Tuning an antibody against an EthD family reductase

The target, an EthD family reductase from unclassified Halobacteriales (possibly one domain of it): MIKAVFHLDRKEGTDQSEFERYWQEDHAPIASEGVPGLLKYTISFPADVESAPFDGMAQLYFEDEAAAEEGLASEAMEEAVADVPNFADPDSVVDVVVEEHVQVDRT

The starting antibody Fv: VH: QVQLVQSGAEVKKPGASVKVSCKASGYTFTTYNISWVRQAPGQGLEWMGWINPKSGRTNYAQKLQGRVTMTTDTSTSTAYMELRSLRSDDTAVYYCARFHQFKATGLDLWGRGTLVTVSS VL: DIQMTQSPSSVSASVGDRVTITCRASQGIGHFLAWYQQKPGKAPKLLIYAIDYLKSGVPSRFSGSGSGTDFTLTISSLQPEDFATYYCQQYRRGSQTFGGGTKVEIK

A model of the two together, with the target as the first chain:
């Protein structure tokens, strides 16, 4: 399982609750509805934002590297990136593509 | 120390090809795409295309389709732009610049430029 | 490719003047709009990205605005070091086309 992992900071002057609301309600649908090959999309917020190194994190799941490359290069992904300045600082974005190795799953 | 270092000036005849290099240092080469921009004497900036060094994906300006090839060598952190079938109006300064695909921060670092002169 | 029409082509102005430069895209470009400053013999330098975000170190007298297809760079009080050529650029949909440039000259 391949994941694209993003973390970013809220737009200056925006409180954390509005940042979280906008991401989940207005921003996330762009990718969740349009990115090809996307298997799972999670958004995580720090339990203690004041001590965290970022304000929010996204994980986009793909079957393999080829699917991730196609999905991340898609028009829907470009639209998602274009929306980021509405709720987050574009310069704060950190991205990495990782290979997930599950050690345990008791869900 | 974060920089893009370009190859030196070149003089070419019409019909020849030119290959300009752009070596990145001070950052992880594969985290940014490389864009190529040229500027003819006394003229504005003209976007030529860009390349993603991780995937090799390119996007070329419509005007230059078929004449330009962009490549990278990740082992040397170097991008290349080759322009074929040169004409006198290809005389320009050729810049490389980087941009991050996901930050939407534009061309935040530029090389100093490479003068290419095409003359008989 | 998306065409960018920039106006005016030149401006004569004095130190302390307010300078406004406009840029129009041939189709909507979202937040993918940047402004660059170029001095003679030098590479361009990023001033503003994502319409209105100032690059670190850029003086607050520079501001960007606009939406859709119409965008503006404003210099609120022109300084001696601001005499240069300014370019807009769109970078939506993978292309990165530039406006024709605006030369700001001392009156």
């Amino acid at each position: 399982m391949i994941k694209a992992v993003f973390h970013l900071d809220r737009k200056e002057g925006t409180d954390q609750s509005e940042f979280e609301r906008y991401w989940q309600e207005d921003h996330a649908p762009i990718a969740s509805e349009g990115v090809p090959g996307l298997l799972k999309y999670t958004i995580s917020f720090p339990a203690d934002v004041e001590s965290a190194p970022f304000d929010g994190m996204a994980q986009l799941y793909f079957e393999d590297e080829a699917a991730a490359e196609e999905g991340l290069a898609s028009e829907a992904m470009e639209e998602a990136v274009a929306d980021v300045p509405n709720f987050a600082d574009p310069d704060s974005v950190v991205d990495v593509v990782v290979e997930e190795h599950v050690q345990v799953d008791r869900t | 120390q974060v920089q893009l270092v370009q190859s030196g000036a070149e003089v070419k005849k019409p019909g020849a090809s030119v290959k300009v290099s752009c070596k990145a240092s001070g950052y992880t080469f594969t985290t940014y795409n490389i864009s190529w921009v040229r500027q003819a004497p006394g003229q504005g900036l003209e976007w030529m295309g860009w390349i993603n060094p991780k995937s090799g994906r390119t996007n070329y300006a419509q005007k230059l389709q078929g004449r330009v090839t962009m490549t990278t060598d990740t082992s040397t952190s170097t991008a290349y732009m080759e322009l074929r079938s040169l004409r006198s109006d290809d005389t320009a300064v050729y810049y490389c610049a980087r941009f991050h695909q996901f930050k939407a921060t534009g061309l935040d670092l530029w090389g100093r430029g490479t003068l290419v002169t095409v003359s008989s | 490719d998306i065409q960018m029409t920039q106006s005016p082509s030149s401006v004569s102005a004095s130190v302390g003047d307010r300078v406004t430069i406009t840029c129009r895209a041939s189709q909507g470009i979202g937040h993918f709009l940047a402004w660059y400053q170029q001095k003679p013999g030098k590479a361009p330098k990023l001033l503003i990205y994502a319409i209105d975000y100032l690059k670190s170190g850029v003086p607050s007298r520079f501001s960007g605005s606009g939406s859709g297809t119409d965008f503006t760079l404003t210099i609120s009080s022109l300084q001696p070091e601001d005499f240069a050529t300014y370019y807009c650029q769109q970078y939506r949909r993978g292309s990165q086309t530039f406006g024709g440039g605006t030369k700001v000259e001392i009156k």

The site spans a largely helical stretch of the target from E69 to D91, rich in acidic residues, plus nearby V93 and the strand residues F6 and D95. Numbering is sequential along each chain, and binder residues are marked heavy-chain or light-chain. All structures and binding effects here come from computer models, not measurements. Each mutant is compared with the baseline, the best design so far.

1. Light-chain Y53, in CDR-L2, hydrogen-bonds to the backbone of target P85 and rests against P85, D89 and P90. Is complex formation favoured or disfavoured by Y53V? Prediction: strongly disfavoured. The mutant has no reliable pose. Valine lacks both the hydroxyl and the broad ring, which probably suits the target's prolines.

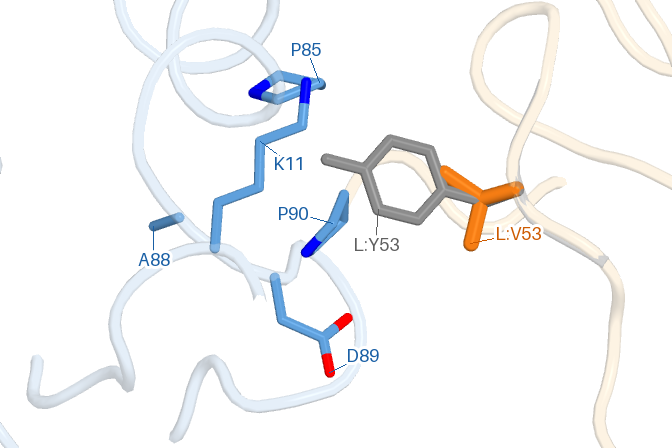
Light-chain Y53V overlaid on the baseline pose, with the old side chain gray, the new one orange, and target K11, P85, A88, D89 and P90 blue. Each close-up shows one of several predicted models, with close polar atoms joined by dashes; the text follows the consensus of the predictions, so the two can differ.

2. Heavy-chain T105, in CDR-H3, lies against target P90 and D91. Does T105S weaken or strengthen the association? Prediction: it weakens it greatly. The model cannot place the binder with confidence. Serine keeps the hydroxyl, so the missing methyl may matter for packing or loop shape.

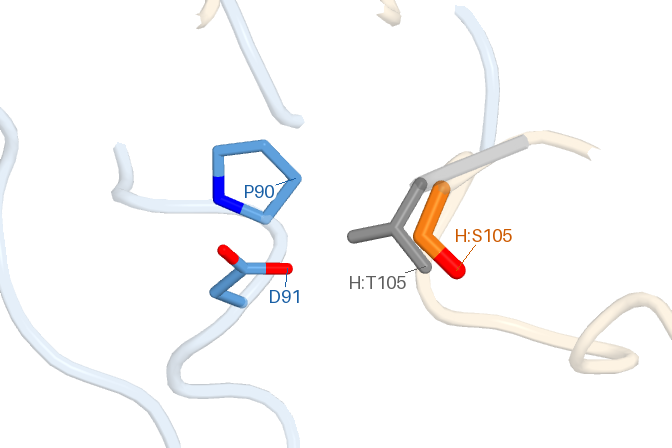
Heavy-chain T105S beside target P90 and D91.

3. Heavy-chain S55, in CDR-H2, hydrogen-bonds to target E69, while heavy-chain F102, in CDR-H3, nestles among target F6, L72, M77 and D95. In what direction, if any, does S55N/F102Y move binding? Prediction: sharply downward. No dependable pose emerges. A hydroxyl could be unwelcome in that mostly greasy pocket, but neither substitution is tested alone.

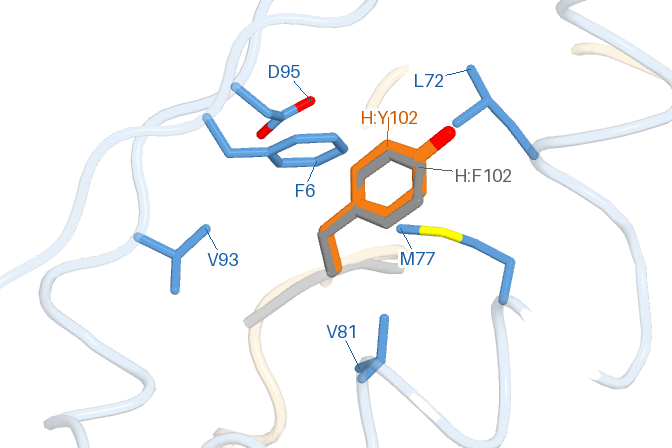
Heavy-chain F102Y among target F6, L72, M77, V81, V93 and D95.

4. Light-chain R92, in CDR-L3, only grazes target E78, E79 and A82. Say we engineer in R92L: gain, loss or no real change in binding? Prediction: loss. The pose becomes uncertain. A hydrophobic leucine is plausibly a poor neighbour for the glutamates.

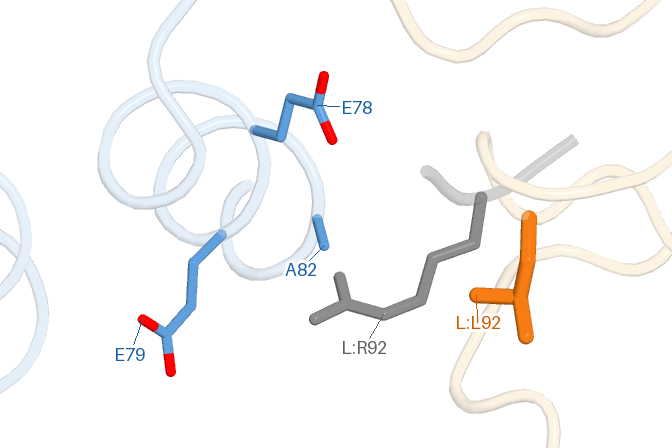
Light-chain R92L near target E78, E79 and A82.

5. Light-chain Y53 covers target P85, D89 and P90 and bonds to the P85 backbone. Compared with the baseline, does Y53A improve binding? Prediction: no, binding declines steeply. Again there is no trustworthy pose. Alanine, like valine, presumably leaves the prolines uncovered and the backbone without its partner.

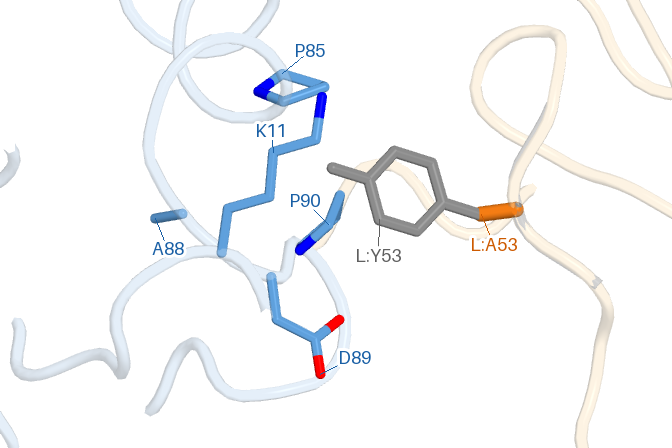
Light-chain Y53A overlaid on the baseline pose, with target P85, D89 and P90.

6. Light-chain H31, in CDR-L1, touches target P85 and hydrogen-bonds to N86. Does H31N favour or disfavour the complex? Prediction: it favours it. Asparagine keeps those contacts and adds a hydrogen bond to the backbone of target A82, while light-chain Y53 picks up target K11. The compact amide seems to fit this helix better than the ring. H31N joins the baseline.

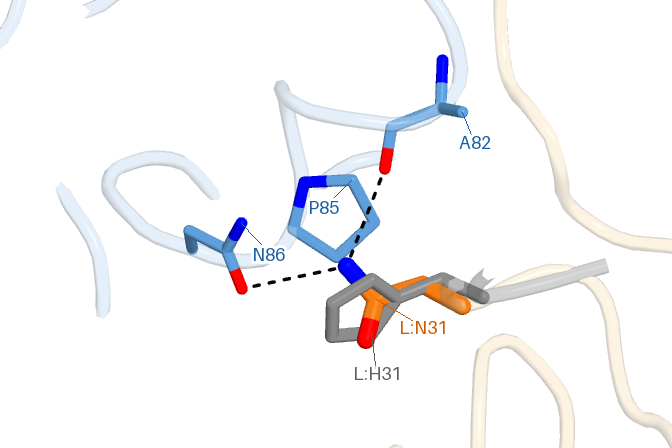
Light-chain H31N with target A82, P85 and N86.

7. Light-chain G94, in CDR-L3, just brushes target E78. Is the association weaker or stronger with G94K? Prediction: weaker. Lysine hardly reaches E78 either. Neighbouring light-chain R93 loses its salt bridge to target E75 and gains a hydrogen bond to the A73 backbone, so the effect may be indirect, through loop shape.

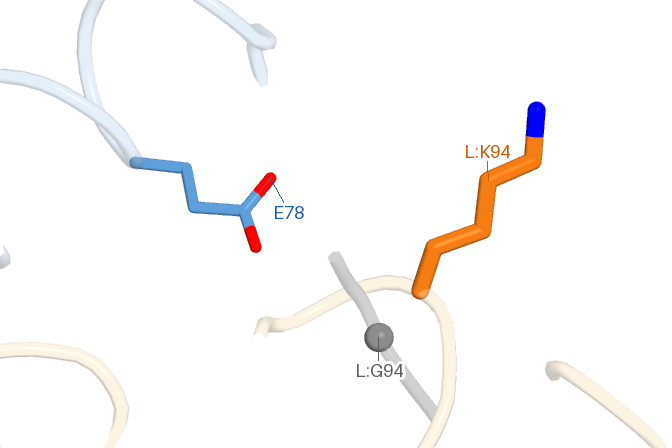
Light-chain G94K near target E78.

8. Light-chain I29, in CDR-L1, has no lasting contact with the target. Which way, if any, does I29V move binding? Prediction: upward. Valine makes no steady contact either, and light-chain Y53 loses its packing against target D89. The contacts do not explain the gain, though a smaller side chain might let the loop settle differently. I29V is carried forward.

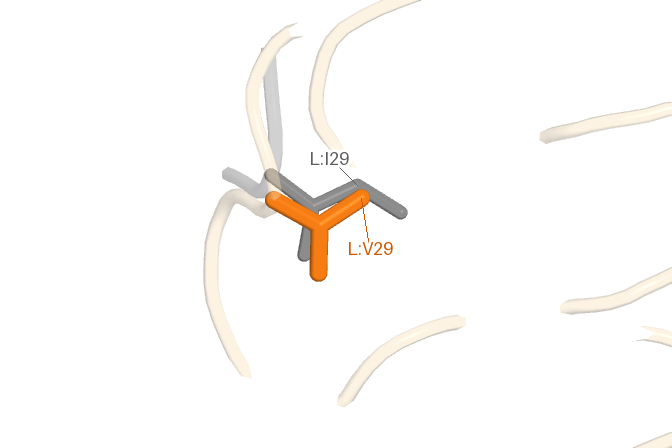
Light-chain I29V, with no target residue close enough to draw.

9. Light-chain Y53 now hydrogen-bonds to the backbones of target P85 and A88 and lies over P85 and P90. Suppose we make Y53V on this baseline: gain, loss or no real change? Prediction: a large loss. The binder again finds no convincing pose, suggesting that the CDR-L1 changes cannot make up for the tyrosine.

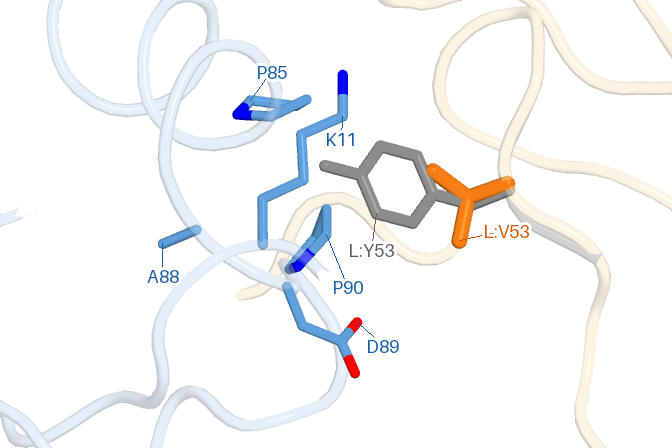
Light-chain Y53V overlaid on the baseline pose, with target P85, A88 and P90.

10. Heavy-chain N33, in CDR-H1, makes no steady target contact. Does N33F bind better than the baseline? Prediction: no, binding is on a par. Phenylalanine also stays out of the interface, which probably explains the indifference, although heavy-chain K103 gains a hydrogen bond to the backbone of target D91. The baseline stands.

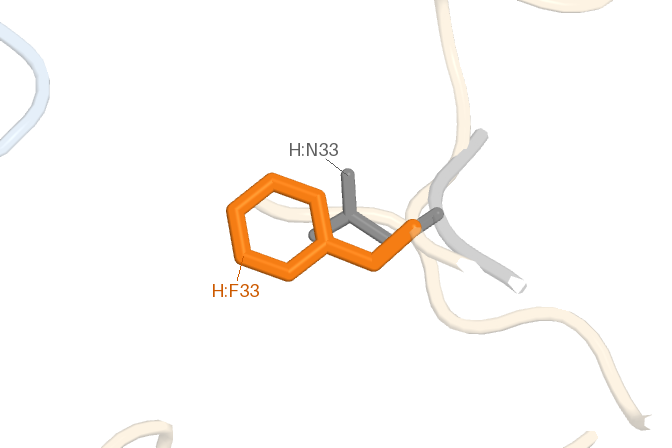
Heavy-chain N33F, with no target residue within drawing range.

11. Light-chain R92 now forms a salt bridge with target E79. Is complex formation favoured or disfavoured by R92N? Prediction: heavily disfavoured. Asparagine holds no steady contact. Heavy-chain Q101 loses its hydrogen bond to the target L72 backbone and light-chain F32 leaves target E78, though light-chain Y53 regains target D89. The short amide probably cannot reach the glutamates, and the disturbance appears to spread.

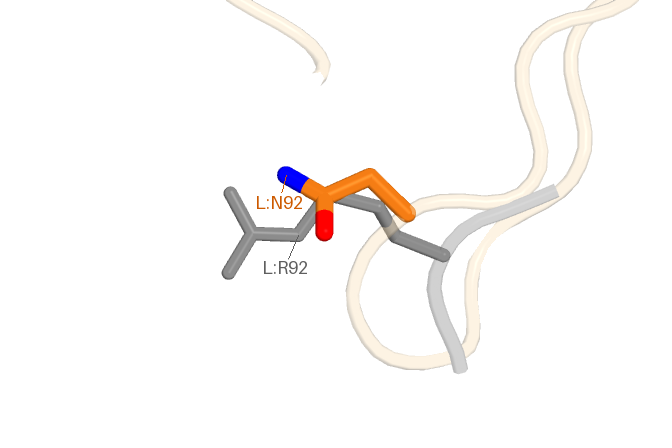
Light-chain R92N, with the baseline binder overlaid on the mutant's pose and no target residue near enough to draw.

12. Heavy-chain N33 still lacks a steady contact, and light-chain G94 only skims target E78. Does N33F/G94K weaken or strengthen the association? Prediction: it strengthens it. Neither new side chain engages the target firmly, but light-chain R93 gains a hydrogen bond to the target A73 backbone. That bond also appears in mutant 7, so it cannot explain the gain by itself. G94K is never tested alone with light-chain I29V, leaving the credit unresolved. Both substitutions enter the baseline.

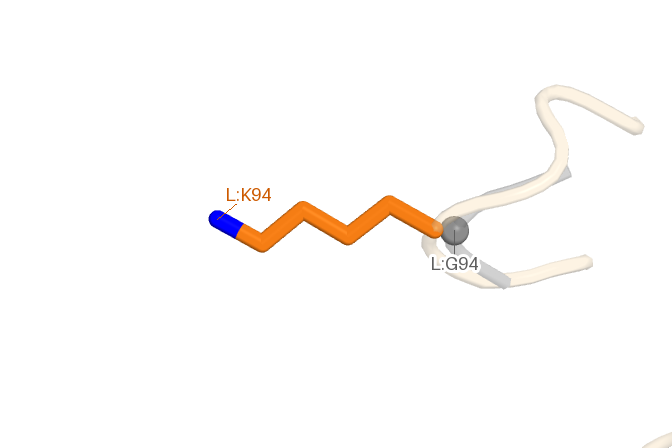
Light-chain G94K, with no target residue close enough to show.

13. Heavy-chain L107, in CDR-H3, has no persistent target contact. In what direction, if any, does L107F shift binding? Prediction: upward. Phenylalanine has none either, so the contacts offer no explanation. The ring might brace the loop that carries heavy-chain F102 and T105. L107F is kept.

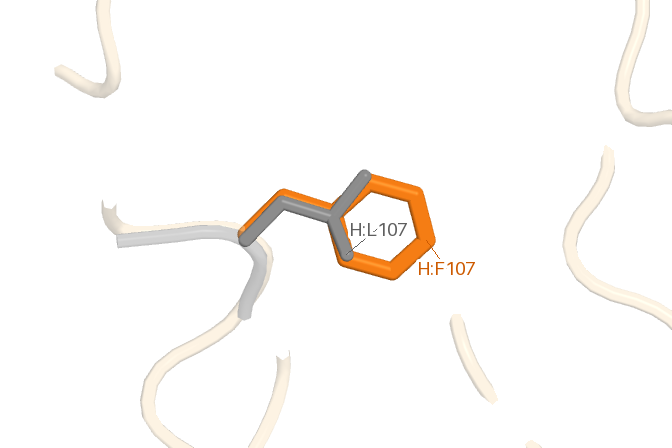
Heavy-chain L107F, with no target residue near enough to show.

14. Light-chain R92 now leans on target E78 and forms salt bridges with E78 and E79. Say we introduce R92V: gain, loss or no real change? Prediction: loss. Valine scarcely touches E78. Short and nonpolar, it seems as ill suited to this acidic patch as leucine.

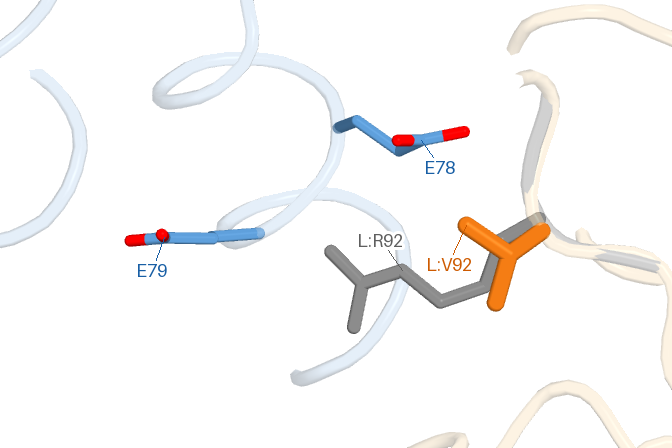
Light-chain R92V near target E78 and E79.

15. Heavy-chain R57, in CDR-H2, forms a salt bridge with target E69, as light-chain R92 does with target E78 and E79. Does R57K/R92Q improve on the baseline? Prediction: no, binding is about level. Lysine makes no steady contact, glutamine only grazes E78, and heavy-chain S55 stops packing against E69. These salt bridges therefore look dispensable here. Glutamine may be long and polar enough to stand in for arginine, though the paired substitutions could mask each other. The baseline is unchanged.

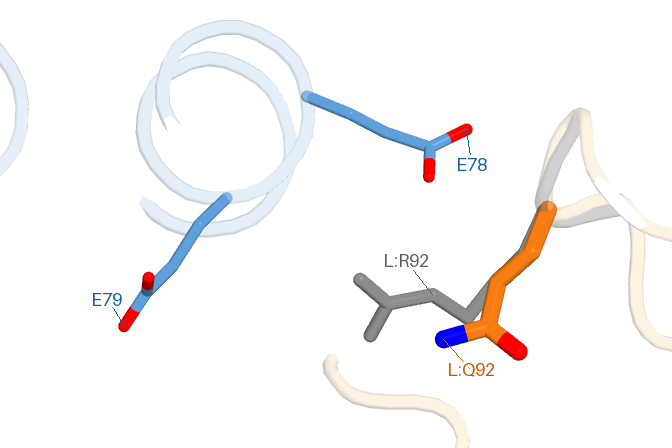
Light-chain R92Q near target E78 and E79.

The best design is mutant 13, carrying heavy-chain N33F/L107F and light-chain I29V/H31N/G94K. It has a confidently modelled interface and is predicted to bind far better than the start.

Its sequence: VH: QVQLVQSGAEVKKPGASVKVSCKASGYTFTTYFISWVRQAPGQGLEWMGWINPKSGRTNYAQKLQGRVTMTTDTSTSTAYMELRSLRSDDTAVYYCARFHQFKATGFDLWGRGTLVTVSS VL: DIQMTQSPSSVSASVGDRVTITCRASQGVGNFLAWYQQKPGKAPKLLIYAIDYLKSGVPSRFSGSGSGTDFTLTISSLQPEDFATYYCQQYRRKSQTFGGGTKVEIK

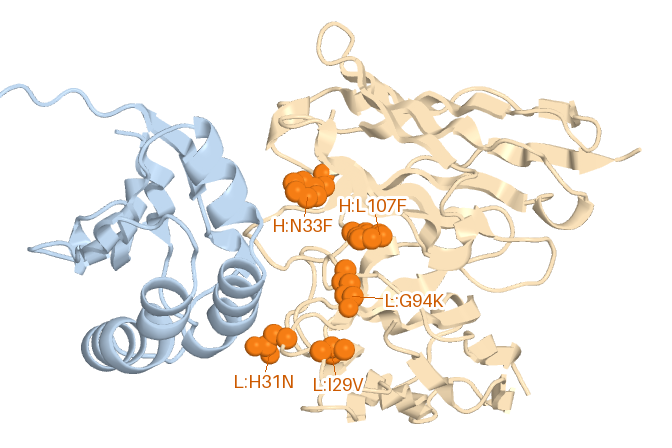
The final complex, with the target pale blue, the binder pale orange and the substituted side chains as orange spheres.

So what does this target want? The predictions favour a tyrosine at light-chain 53, covering target P85 and P90 and bonding to the nearby backbone, and a threonine at heavy-chain 105 against target P90 and D91. At light-chain 31 they favour asparagine, which bonds to target A82 and N86. Heavy-chain F102 fills the hydrophobic pocket of target F6, L72 and M77, though its importance is never isolated.

Along the target's E78 and E79, the models keep light-chain R92 and R93, and a long polar side chain seems the safest choice at light-chain 92. Away from direct contact, they prefer light-chain V29, heavy-chain F107 and the pairing of heavy-chain F33 with light-chain K94, for reasons that remain unclear.

The predictions argue against valine or alanine at light-chain 53, serine at heavy-chain 105, heavy-chain S55N/F102Y as a pair, and short or greasy side chains at light-chain 92.